# Fitting a minibinder to a corrinoid adenosyltransferase

On the corrinoid adenosyltransferase of a Marinimicrobia bacterium, helices and their adjoining loops form a patch of leucines, phenylalanines and glycines with a polar, charged rim. A 94-residue minibinder covers this surface, mainly with its second and third helices.

Target sequence: MRLSKISTKTGDTGKSALAKGERLDKHDPFFEVLGDLDELNAWVGHIRSSNDVKDIDKKLESIQQDLFNLGGEISLKGEHSLFDEIRTKELESDIENWNEKLPPLKEFILPGGEEILSRMHIARTVCRRSERKISKLDHSLPHYEKWIPYINRLSDWFFVLARYINSQSDQSETMWNRE

Starting binder: GEEEDLAATKENAEDSKEFIREFKRLLAKADPDSRNADNYRKRIKVSKELLAEFEAAIAAAAAGESSKVGGKTLRDLALIGWLLKKFFKKILSN

Every complex described here is a computed model, so the binding outcomes are predictions rather than measurements. Each design is built on and compared with the reference, the best binder up to that point. Residues belong to the binder unless marked as the target's.

## The two helices facing the patch

The first design combines I80->M and K89->R in helix 3, and the predicted effect is positive. I80 only grazes target L76, whereas the longer, flexible methionine rests against it, and L50 gains contact with target H80. R89 merely brushes target K5, so better packing is the likelier cause, though neither change is tested alone. Both enter the reference.

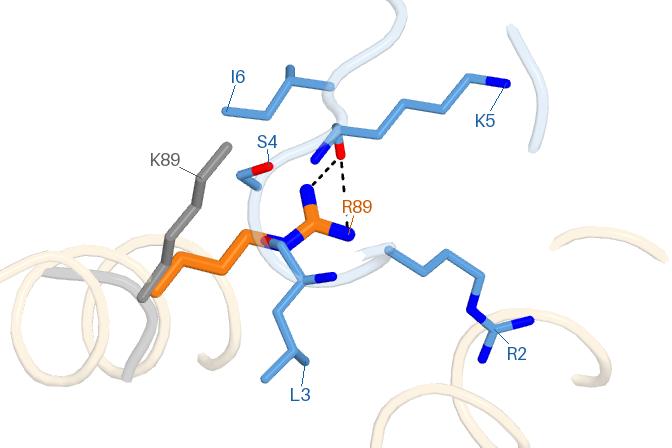
K89->R near target K5, with the old side chain in gray, the new one in orange and target residues in blue. Only one of the repeated predictions is pictured each time, with dashes for its possible hydrogen bonds; the text goes by what most predictions agree on, which may be fewer bonds.

With E11->K, E53->R and A78->R, computed binding stays about level, and the reference stands. R53 preserves a hydrogen bond to target H80 and adds a salt bridge to target E79, while K11 and R78 make little or no contact. Exposed charge pairs often gain little over contact with water, which may apply here.

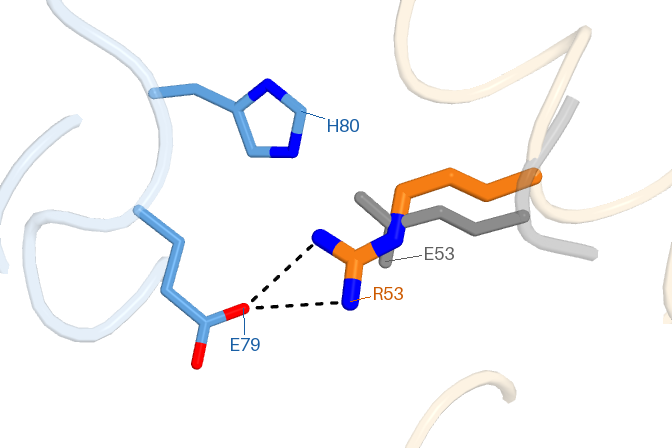
E53->R beside target E79 and H80.

Pairing R43->Y with F87->V is expected to enhance affinity, and both changes are kept. Y43 gives up a hydrogen bond to target Q65, retains one to target N69 and lays its ring against target L82. The smaller V87 stays on target F68 but trades target L34 and G71 for G72. The binder also shifts, moving R35 from a salt bridge with target E90 to one with target D66. The benefit may come from this new seating as a whole.

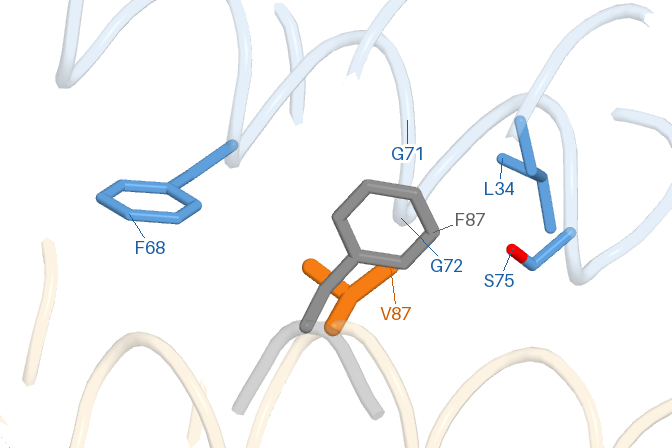
F87->V among target L34, F68, G71 and G72.

L79->Y with W82->Y is predicted to be harmless but no help, so neither is retained. Y79 reaches target D25 and D28, hydrogen-bonding to the latter, where leucine made scant contact. Y82 holds target L18 but loses the tryptophan's contacts with target E22 and F31. A gain and a loss may cancel.

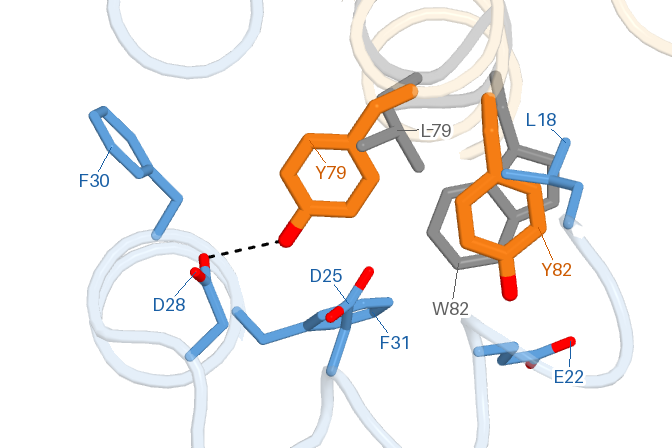
L79->Y and W82->Y with target L18, E22, D25, D28 and F31.

## Helix 2 and the surrounding rim

Computed binding goes down with L50->Y and D76->E, and both are dropped. Y50 keeps the leucine's partners and adds a hydrogen bond to target E79, while E76 finds no lasting contact. However, the binder moves, separating V46 from target L82 and L83 from target L34, and breaking the bond between E53 and target H80. The larger ring may disturb more than it adds.

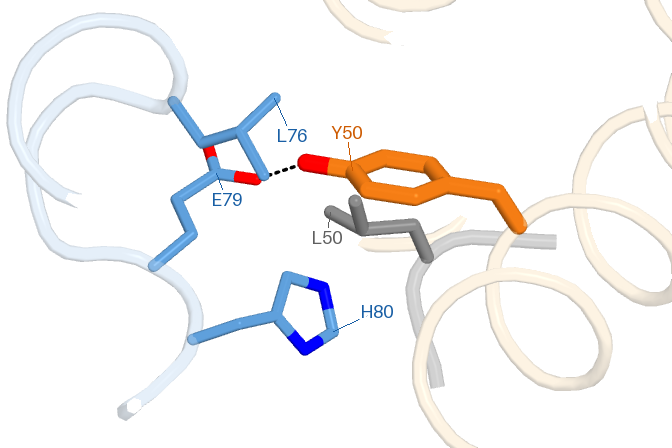
L50->Y beside target L76, E79 and H80.

The next design carries R35->L and I91->F. Its predicted effect is negative, leaving the reference in place. Leucine still touches target Q65 but cannot reproduce the arginine's salt bridge to target D66 or its hydrogen bond to the backbone of target S62. F91 meets target F68 as isoleucine did, while K90 loses that contact. The missing polar bonds are a plausible cause.

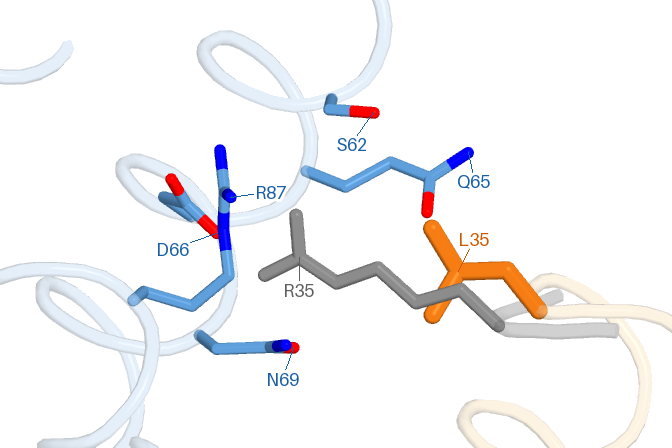
R35->L near target S62, Q65 and D66.

E53->S and L84->W make little difference to predicted affinity and are set aside. Serine gives up the hydrogen bond to target H80, and tryptophan keeps target L76 but not G72. Packing elsewhere is reshuffled, perhaps evenly: F88 gains target L82, for example, while W82 loses target F31.

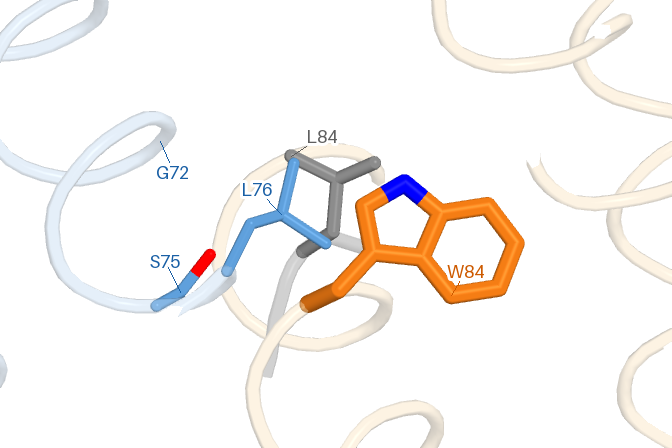
L84->W beside target G72, S75 and L76.

For A8->H, K42->E and R75->Y, the predicted effect is neutral, so the reference is unchanged. H8 forms a hydrogen bond to the backbone of target A17, which alanine only skimmed. Position 42 makes glancing contact with either charge, and Y75 scarcely reaches target L24. These changes may be too peripheral to matter much.

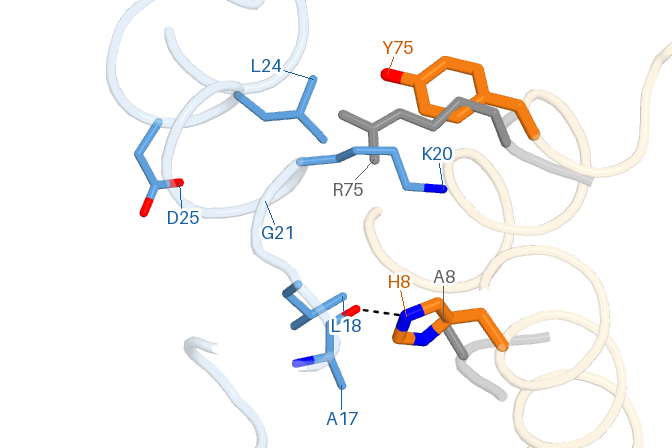
A8->H and R75->Y with target A17, L18 and L24.

## The hydrophobic center and its edges

Together, K42->Y and L83->Y are expected to reduce affinity sharply, and they are discarded. Y42 remains at the fringe, like the lysine. L83 had nestled against target F31, L34 and S75; tyrosine loses the first of these, and the binder shifts, taking L84 and V87 off target G72. This suggests that the site poorly accommodates a longer side chain with a polar tip.

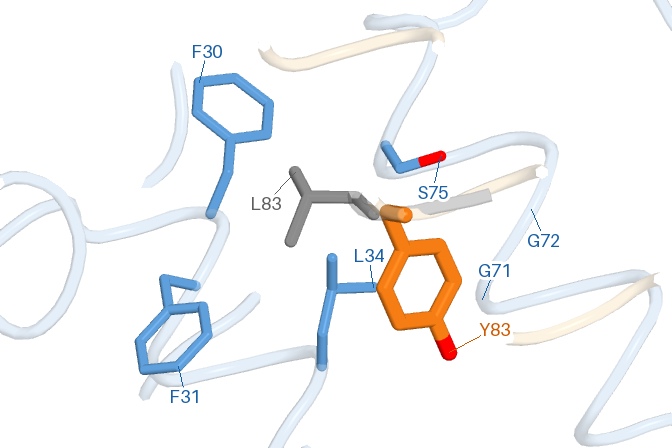
L83->Y among target F31, L34 and S75.

V87->F with I91->W is predicted to be harmful and is not adopted. The restored phenylalanine touches target L34, F68, G71 and S75, while W91 has the same partner as isoleucine, target F68. Meanwhile L83, L84 and K90 all lose packing. Extra bulk may prop neighboring residues away from the surface.

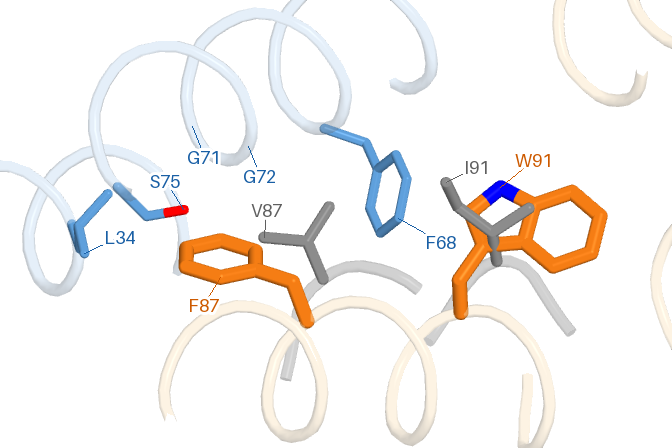
V87->F and I91->W with target L34, F68, G71 and S75.

Combining R35->Q, V87->F and K90->D also lowers computed binding, so the reference holds. Glutamine can hydrogen-bond to target S62 but forms no salt bridge with target D66. D90 abandons the lysine's pairing with target D38, and with F87 present, L84 again leaves target G72. Removing positive charges that face acidic residues probably contributes.

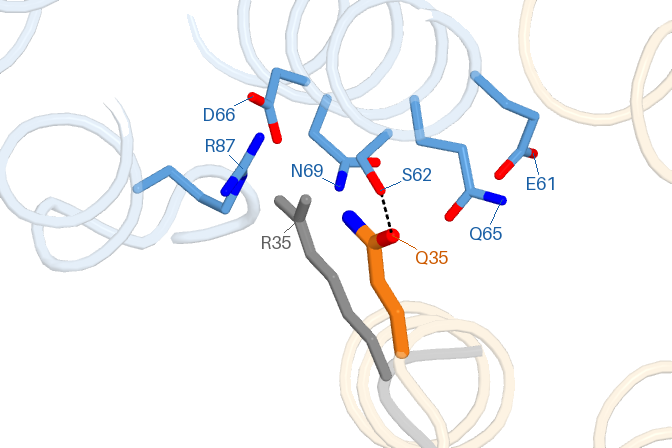
R35->Q near target S62, Q65 and D66.

K72->F, L79->Y and L84->F are predicted to be helpful, and all three join the reference. F72, in a loop, leans on target E79, which lysine hardly reached. Y79 lies against target L24 and hydrogen-bonds to target D28. F84 covers target G72 and L76 as leucine did, and glycine's lack of a side chain may leave room for a flat ring. M80 also gains target K77. No change can take sole credit, especially as Y79 appeared earlier in a neutral pair.

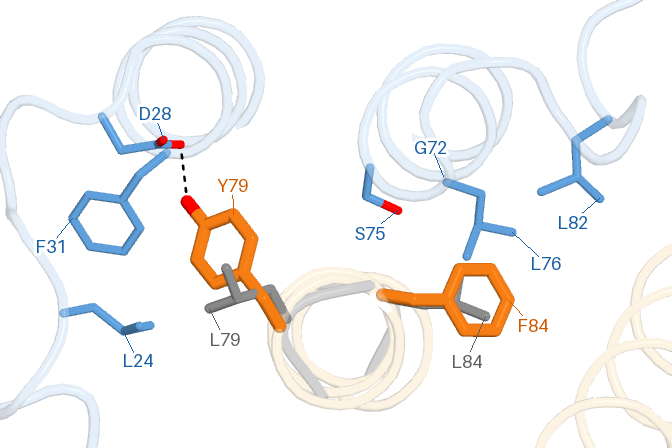
L79->Y and L84->F with target L24, D28, G72 and L76.

With D76->H, L83->V and V87->N, computed binding falls steeply, and none is kept. H76 gains a firmer contact with target K77, but the shorter V83 loses target F31 and almost loses target L34. N87 leaves target G72 and puts a polar amide against target F68. The binder shifts, and a new salt bridge from K86 to target D38 apparently cannot offset the poorer hydrophobic fit.

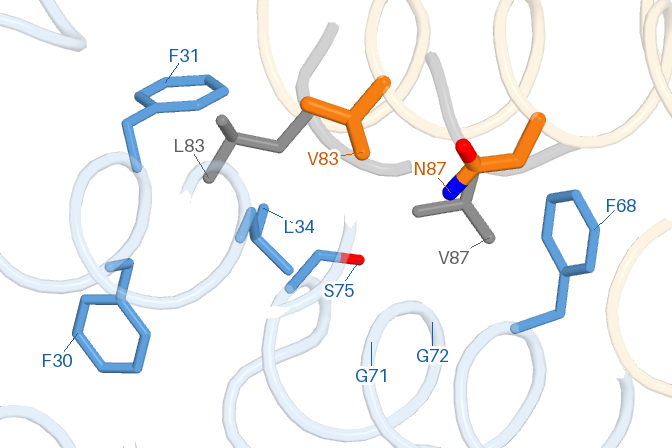
L83->V and V87->N among target F31, L34, F68 and G72.

## The flanks of the interface

The predicted effect of R35->M with W82->Y is negative, and the reference stays. Methionine lacks the arginine's polar bonds to target S62, Q65 and D66. W82 had spread across target L18, A19, G21, L24 and F31, whereas the smaller tyrosine keeps only target L24. Either loss could account for the result.

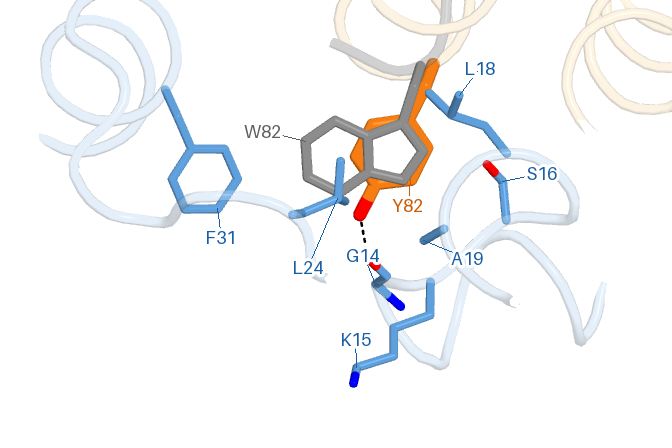
W82->Y among target L18, A19, L24 and F31.

R35->M paired with T73->P is likewise expected to reduce affinity and is left behind. Neither residue at position 73 holds a contact with the target, while M35 simply rests on target S62. This points more directly to the arginine's polar bonds, although proline could also affect the loop.

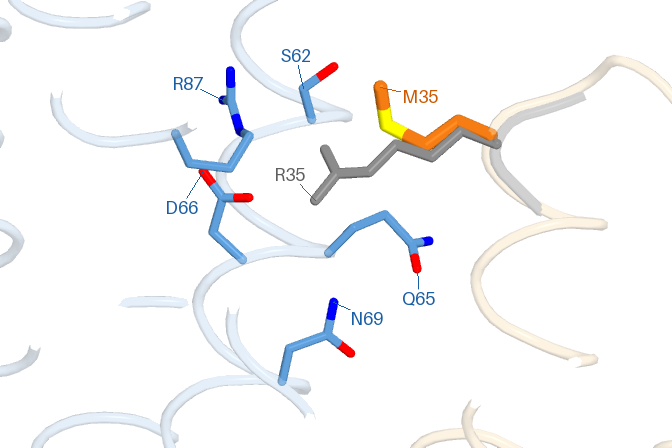
R35->M near target S62, Q65 and D66.

## What this surface asks of a binder

The best design overall carries R43->Y, K72->F, L79->Y, I80->M, L84->F, F87->V and K89->R, and its predicted binding is far better than the starting binder's.

Final sequence: GEEEDLAATKENAEDSKEFIREFKRLLAKADPDSRNADNYRKYIKVSKELLAEFEAAIAAAAAGESSKVGGFTLRDLAYMGWLFKKVFRKILSN

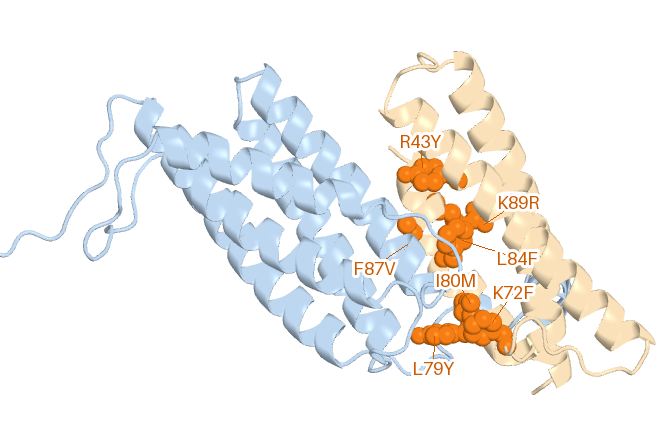
The final complex, with the target in pale blue, the binder in pale orange and side chains that differ from the start as orange spheres.

The predictions favor a carefully sized hydrophobic face on helix 3: leucine at 83 against target F31 and L34, compact V87 and I91 on target F68, and M80 and F84 around target L76. A broad tryptophan at 82 suits the flank near target L18. Tyrosines at 43 and 79 combine packing with hydrogen bonds to target N69 and D28, respectively.

At the rim, the models favor positive charges facing acids: R35 with target D66, and K90 with target D38. They argue against removing those charges, shrinking or enlarging L83, making position 87 polar, or adding large rings at 50, 87 and 91. Because every design changes several residues, these preferences remain inferences. Across them, a new contact offers little predicted benefit when it comes at the cost of existing packing.